A helical minibinder for a DUF2384 domain-containing protein

An aromatic residue set in a loop, a tryptophan, is the landmark of this site on a DUF2384 domain-containing protein from Bacteroidota. The effects described here, structures and outcomes alike, came from a structural model and have not been checked by experiment.

Target sequence: MSQLAHQFRDLQLNDGLSIVYNARKGVRPSVFYLFSDSVEMPEKKLAALLHLHPRTISNYRDGKKNLNPIEGEHLLKLIHLYSTGENVFGSVAQFTQWLESPSWKKKEKPMDWLNTPGGVDLVLDEVLQLSHGYPV

Starting binder, 72 residues: NDEIEELVEFFLEKLSGFLRELARIAEEGSPDARKKMRQVLRMMRLLTIEFLRDLREEIEEERRRRGGEEEQ

The two are predicted to dock like this:
Amino acid sequence: MSQLAHQFRDLQLNDGLSIVYNARKGVRPSVFYLFSDSVEMPEKKLAALLHLHPRTISNYRDGKKNLNPIEGEHLLKLIHLYSTGENVFGSVAQFTQWLESPSWKKKEKPMDWLNTPGGVDLVLDEVLQLSHGYPV
Amino acid sequence: NDEIEELVEFFLEKLSGFLRELARIAEEGSPDARKKMRQVLRMMRLLTIEFLRDLREEIEEERRRRGGEEEQ
Repeated sequence: MSQLAHQFRDLQLNDGLSIVYNARKGVRPSVFYLFSDSVEMPEKKLAALLHLHPRTISNYRDGKKNLNPIEGEHLLKLIHLYSTGENVFGSVAQFTQWLESPSWKKKEKPMDWLNTPGGVDLVLDEVLQLSHGYPV
Repeated sequence: NDEIEELVEFFLEKLSGFLRELARIAEEGSPDARKKMRQVLRMMRLLTIEFLRDLREEIEEERRRRGGEEEQ
């Protein structure tokens, strides 16, 4: 079990139904901060991926409010992606390096796709294909 | 054909970066050099898998284009 999968095991992020249920139930701001720290992503960058200002997240925390379902689902998908990437690439750092590397025929690197939940799904599909690939 | 050559050049440029990283790790000789080398080699393996899938797709695209030209 990856280090991230262990840290977030109570959220049961291993399938799409669980992610949707937990997002609708409500994701606490503490999950945002724990993930930011765990993958060494600046809070400003993580907030930008979710289309939020860092002050919005701190207002949620201070007001004891959850992320809305769309924001929460996006965050949970990112956590699942990074947990999977940690397992496939061997570390968060190596996965981050891959995310920042340009892909063939794409104007954008994988990291650039993470600002939508659908983009996160597409990058996850790519990671899973690499994990099952056999050289021809 | 030009697409396949560009793909190979794209791959070789990335591979060269990893090879230079291996050389730096070997020259540094730190206590964790073996771990760092294994990490780079894992990245190179995944890069190669990605390249072979991209190559197969380009070859299949080229075959479809050639098949269409021969039918004309």

Initially, the binder's first helix lay against that tryptophan, W104, while its second ran past the target's V88, F89, Q94 and L130 toward P135. Residues numbered up to 72 belong to the binder, and higher numbers to the target. Each variant was made from, and compared with, the best design so far, called the parent sequence.

1. E to V at position 3 left predicted affinity about the same. The glutamate, on the first helix, had formed a salt bridge with target K105, whereas valine only grazed W104. That bridge appeared dispensable, and the parent sequence was kept.

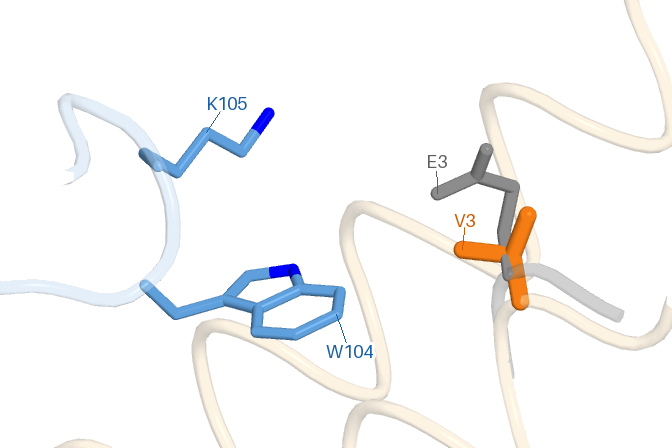
E to V at position 3 near target W104 and K105, with the old side chain gray, the new one orange and target residues blue. The close-ups each come from a single predicted structure, whose polar contacts are dashed; only those that persist from model to model count as bonds in the text.

2. L to G at position 7 had no clear effect on predicted binding and was not adopted. Removing the side chain nearly ended this position's contact with target W104. Binder F51 and L55 moved against that ring, which may have compensated.

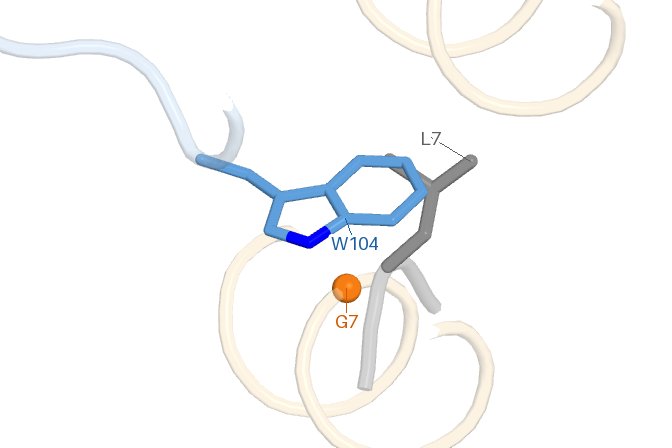
L to G at position 7, beside target W104.

3. F to H at position 18 was predicted to strengthen binding, and the variant became the parent sequence. Both rings only brushed target Q97. Elsewhere, binder K14 gained a hydrogen bond to S101, while E3 and E58 lost their salt bridges to K105. These contacts did not clearly explain the gain.

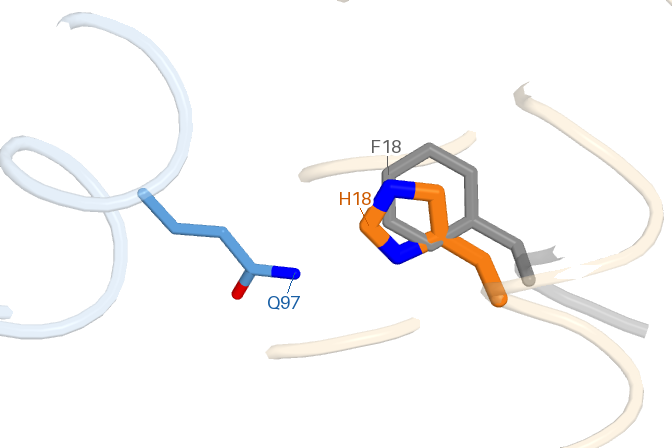
F to H at position 18, near target Q97.

4. M to W at position 43, E to I at position 50 and E to D at position 57 together made predicted affinity far lower. The model could not place this variant reliably. M43 had rested against target F89, Q94 and W98, where tryptophan may have been too large, but no mutation could be blamed individually.

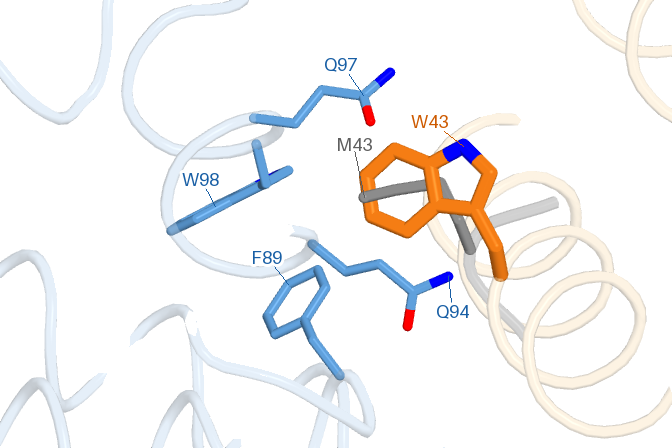
M to W at position 43, with target F89, Q94, Q97 and W98.

5. Combining E to T at position 50, R to W at position 53 and E to Y at position 57 was predicted to weaken binding greatly. No dependable binding position emerged. The mutations removed the salt bridges from R53 to target E126 and from E57 to K105, and altered the side chain against L130, so the cause remained open.

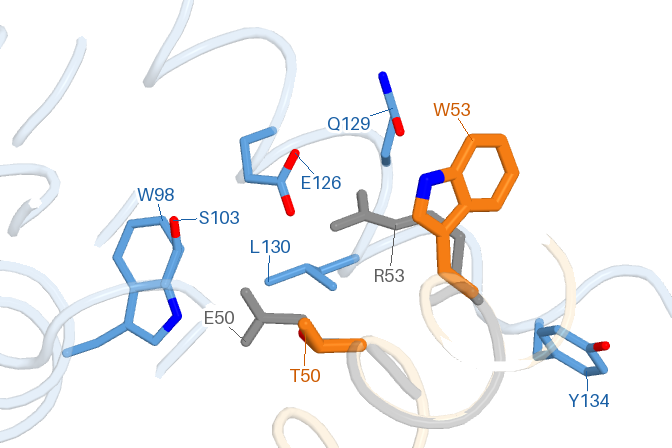
R to W at position 53 and E to T at position 50, overlaid on the parent's pose near target W98, E126, Q129, L130 and Y134.

6. With L to F at position 46, predicted affinity fell sharply. Phenylalanine met the same hydrophobic target residues as leucine, V88, F89 and L130, but hydrogen bonds from binder K14, Q39 and R42 were lost. The larger, stiffer ring probably kept the helix from seating properly, and leucine stayed.

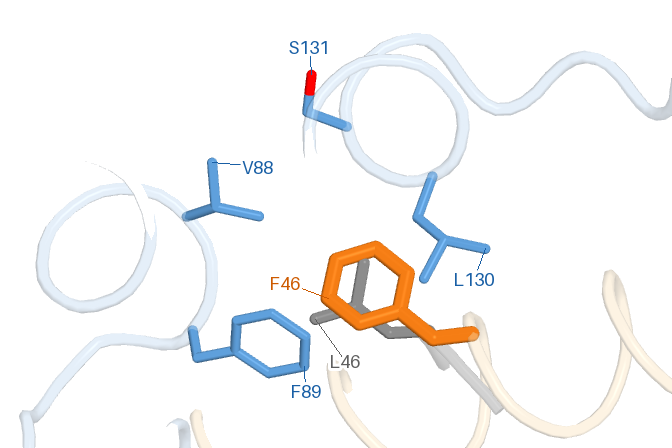
L to F at position 46, among target V88, F89 and L130.

7. M to H at position 43 raised predicted affinity and was carried forward. Histidine preserved methionine's contacts with target F89, Q94 and W98, reached Q97 and hydrogen-bonded to Q94. Binder E21 also gained hydrogen bonds to both glutamines. A compact polar ring seemed to suit this mixture of aromatic and amide side chains.

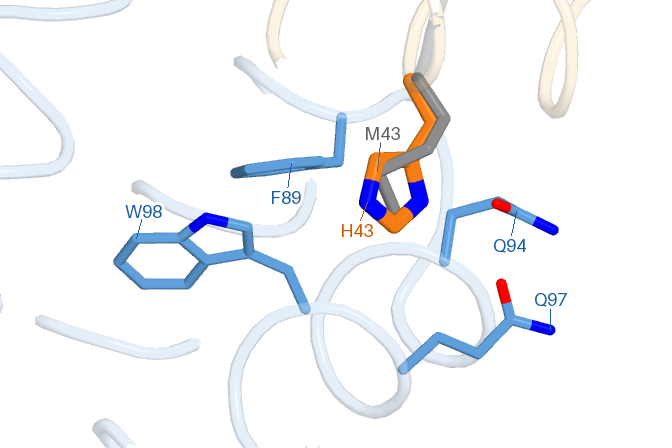
M to H at position 43, with target F89, Q94, Q97 and W98.

8. Predicted binding was essentially unchanged by K to R at position 14. Arginine kept the hydrogen bond to the backbone of target P102 but not the one to S101. Either long, basic side chain apparently served this loop, and lysine was retained.

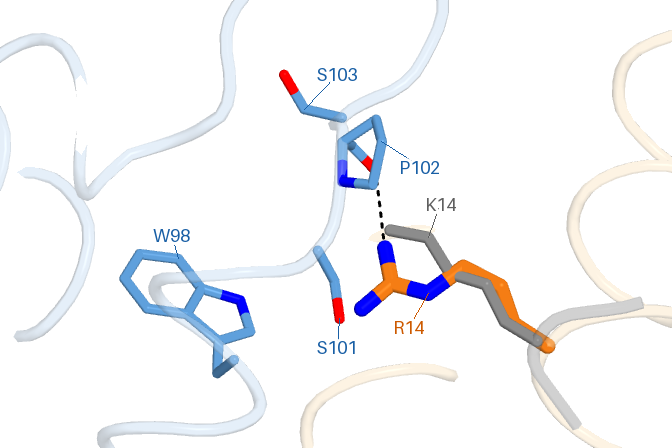
K to R at position 14, beside target S101, P102 and S103.

9. E to M at position 6, F to K at position 10 and E to V at position 50 gave a much lower predicted affinity. The variant's placement was uncertain. E6 and F10 had both lain against target W104, and replacing an aromatic partner with a charge may have been costly, though the mutations were not separated.

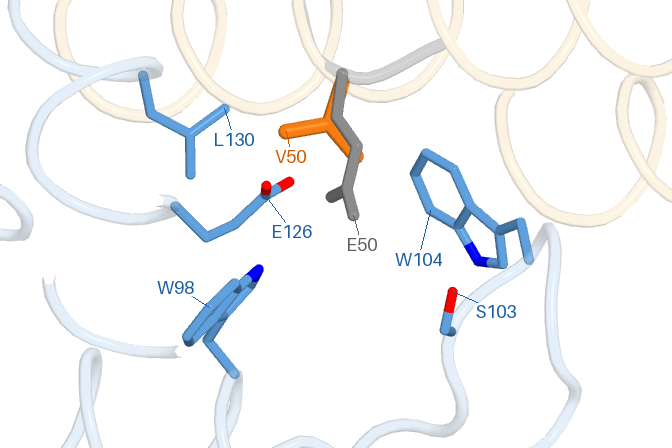
E to V at position 50, near target W98, S103, E126 and L130.

10. D to F at position 54 was predicted to weaken binding substantially. Phenylalanine still touched target W104, but binder E58 lost its hydrogen bond to that tryptophan, and Q39 lost its bond to S91. Extra bulk may have disturbed an arrangement that the short aspartate allowed.

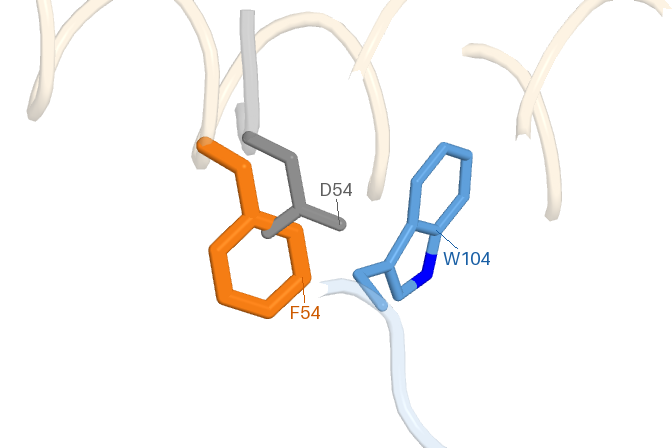
D to F at position 54, against target W104.

11. Predicted affinity was far lower after R to F at position 42. Arginine had hydrogen-bonded to the backbone of target N87 while lying along F89 and G90. Phenylalanine contacted V88 and F89 but could not donate that bond, and binder E21 lost its bonds to Q94 and Q97. Hydrophobic contact alone seemed a poor substitute.

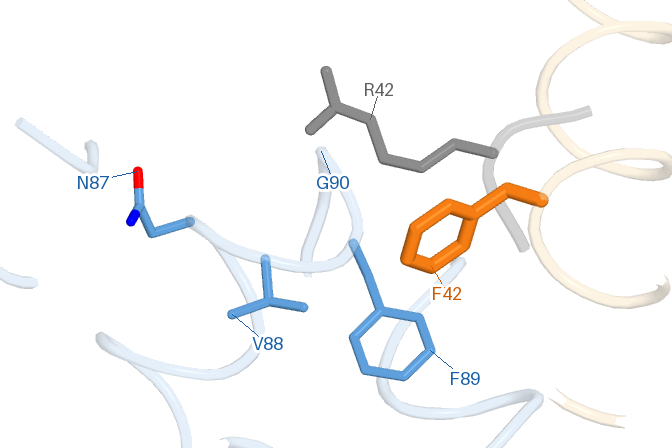
R to F at position 42, with target N87, V88, F89 and G90.

12. E to Q at position 58 made little difference to predicted affinity, so glutamate remained. The amide kept the hydrogen bond to target W104 and added one to K105, suggesting that a negative charge was not required here.

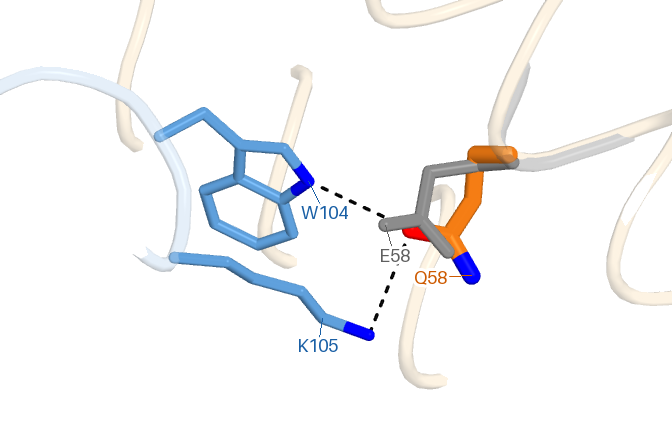
E to Q at position 58, beside target W104 and K105.

13. N to S at position 1, E to Q at position 21 and R to Y at position 53 were together predicted to strengthen binding, and all were carried forward. Tyrosine gave up arginine's salt bridge with target E126, instead lying against Q129, Y134 and P135 and hydrogen-bonding to the backbone of G133. Q21 kept the bond to Q97 but not to Q94, and position 1 made no lasting contact. The tyrosine's fit was a plausible source of the gain, but it was not tested alone.

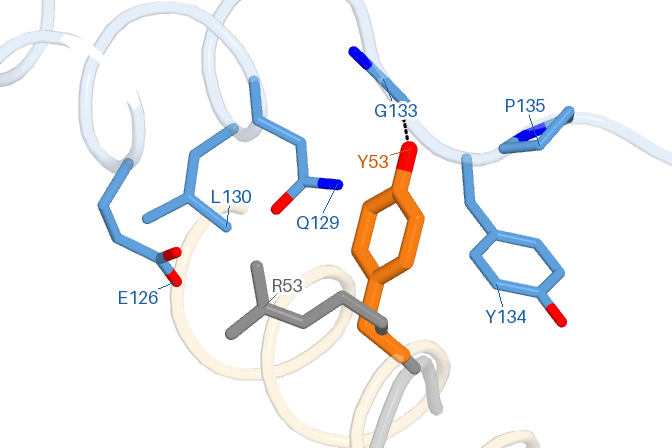
R to Y at position 53, with target E126, Q129, G133, Y134 and P135.

14. Q to R at position 39, V to S at position 40 and L to W at position 46 lowered predicted affinity steeply. Tryptophan contacted target F89 and W98, abandoning V88 and L130, and binder H43 lost touch with F89. Position 39 lost its hydrogen bond to S91, while position 40 stayed peripheral. Crowding at 46 would match the phenylalanine result, although the other mutations may have contributed.

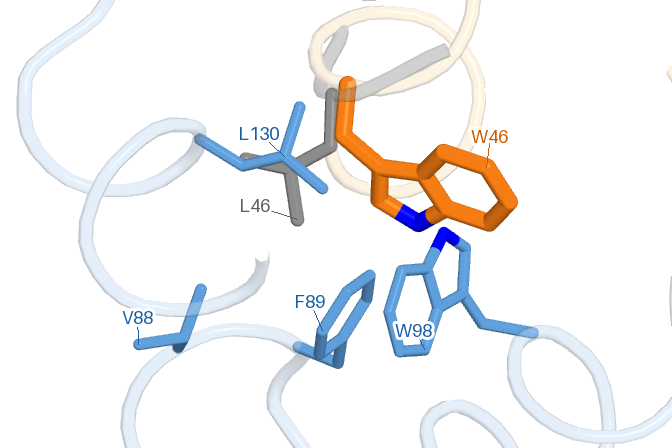
L to W at position 46, among target V88, F89, W98 and L130.

15. A large loss of predicted affinity followed F to L at position 10, R to H at position 42 and L to P at position 52. The model found no convincing complex. Histidine was probably too short for arginine's bonds to the backbone of target N87 and V88, leucine offered W104 no ring, and proline could have distorted the second helix.

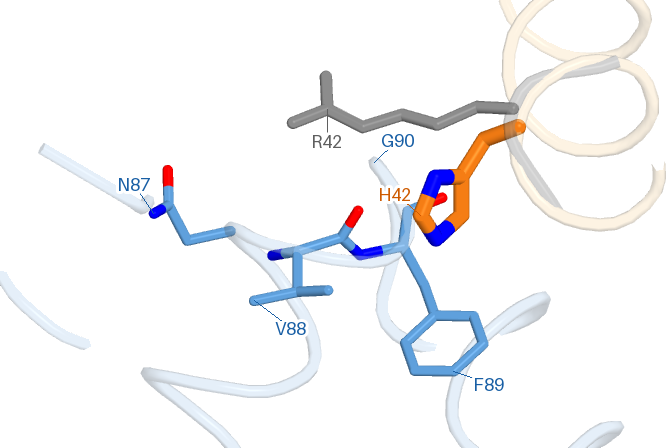
R to H at position 42, overlaid on the parent's pose near target N87, V88, F89 and G90.

16. R to V at position 42, L to K at position 46 and E to V at position 50 were predicted to weaken binding severely. The binding geometry could not be resolved. The valines could not reproduce R42's hydrogen bonds or E50's bond to target W98, and lysine put a charge where leucine had met hydrophobic side chains. Any of these could have mattered.

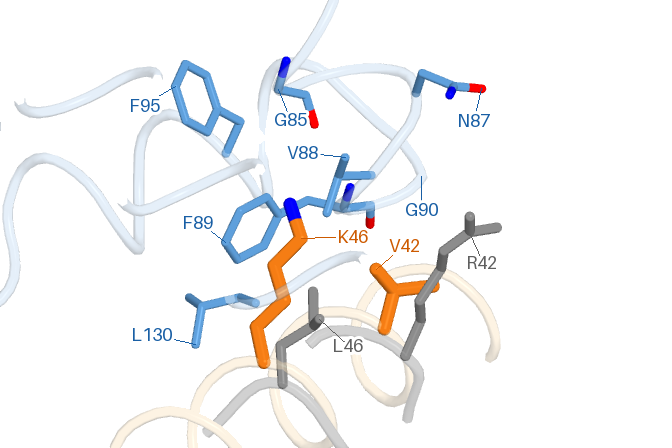
L to K at position 46 and R to V at position 42, overlaid on the parent's pose near target N87, V88, F89 and L130.

17. For L to E at position 46, E to N at position 50 and R to Y at position 56, predicted affinity was much lower. No reliable complex was obtained. R56 had only skimmed target Y134 and P135, so a charge facing V88, F89 and L130 was a likelier cause, though the change at 50 could not be excluded.

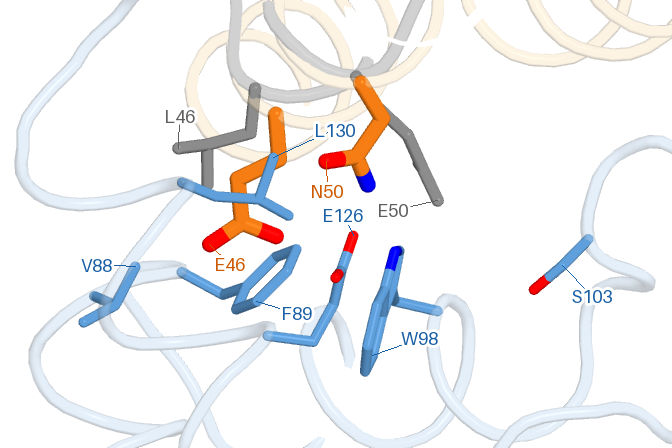
E to N at position 50 and L to E at position 46, overlaid on the parent's pose near target V88, F89, W98, E126 and L130.

The best design was variant 13, which carried S1, H18, Q21, H43 and Y53. Its predicted affinity was far higher than that of the starting binder, and its interface was modelled with confidence.

Final sequence: SDEIEELVEFFLEKLSGHLRQLARIAEEGSPDARKKMRQVLRHMRLLTIEFLYDLREEIEEERRRRGGEEEQ

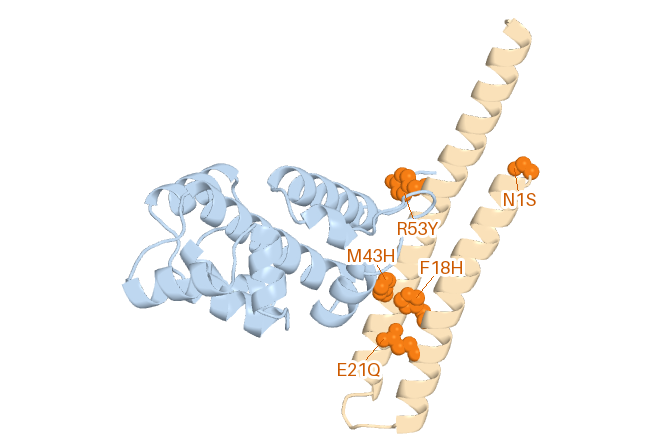
The final complex, with the target pale blue, the binder pale orange and the side chains that differ from the start as orange spheres.

The predictions favored a binder anchored by its second helix: leucine at 46 against target V88, F89 and L130, arginine at 42 bonding to the backbone of N87 and V88, and a compact polar ring at 43 beside Q94 and W98. They also favored tyrosine at 53 against Y134 and P135, and histidine at 18, with the caveats that the first was never isolated and the second went unexplained.

Around target W104, the preferred design had a small side chain at 54, a hydrogen-bond acceptor at 58 and phenylalanine at 10, with a basic residue at 14 reaching the same loop. Positions 3 and 7 were tolerant. The predictions argued against aromatic bulk at 42, 46 and 54 and, less directly, against charge at 46. E50 also appeared worth keeping despite the like charge of target E126 nearby: every variant that replaced it fared far worse, though always alongside other mutations.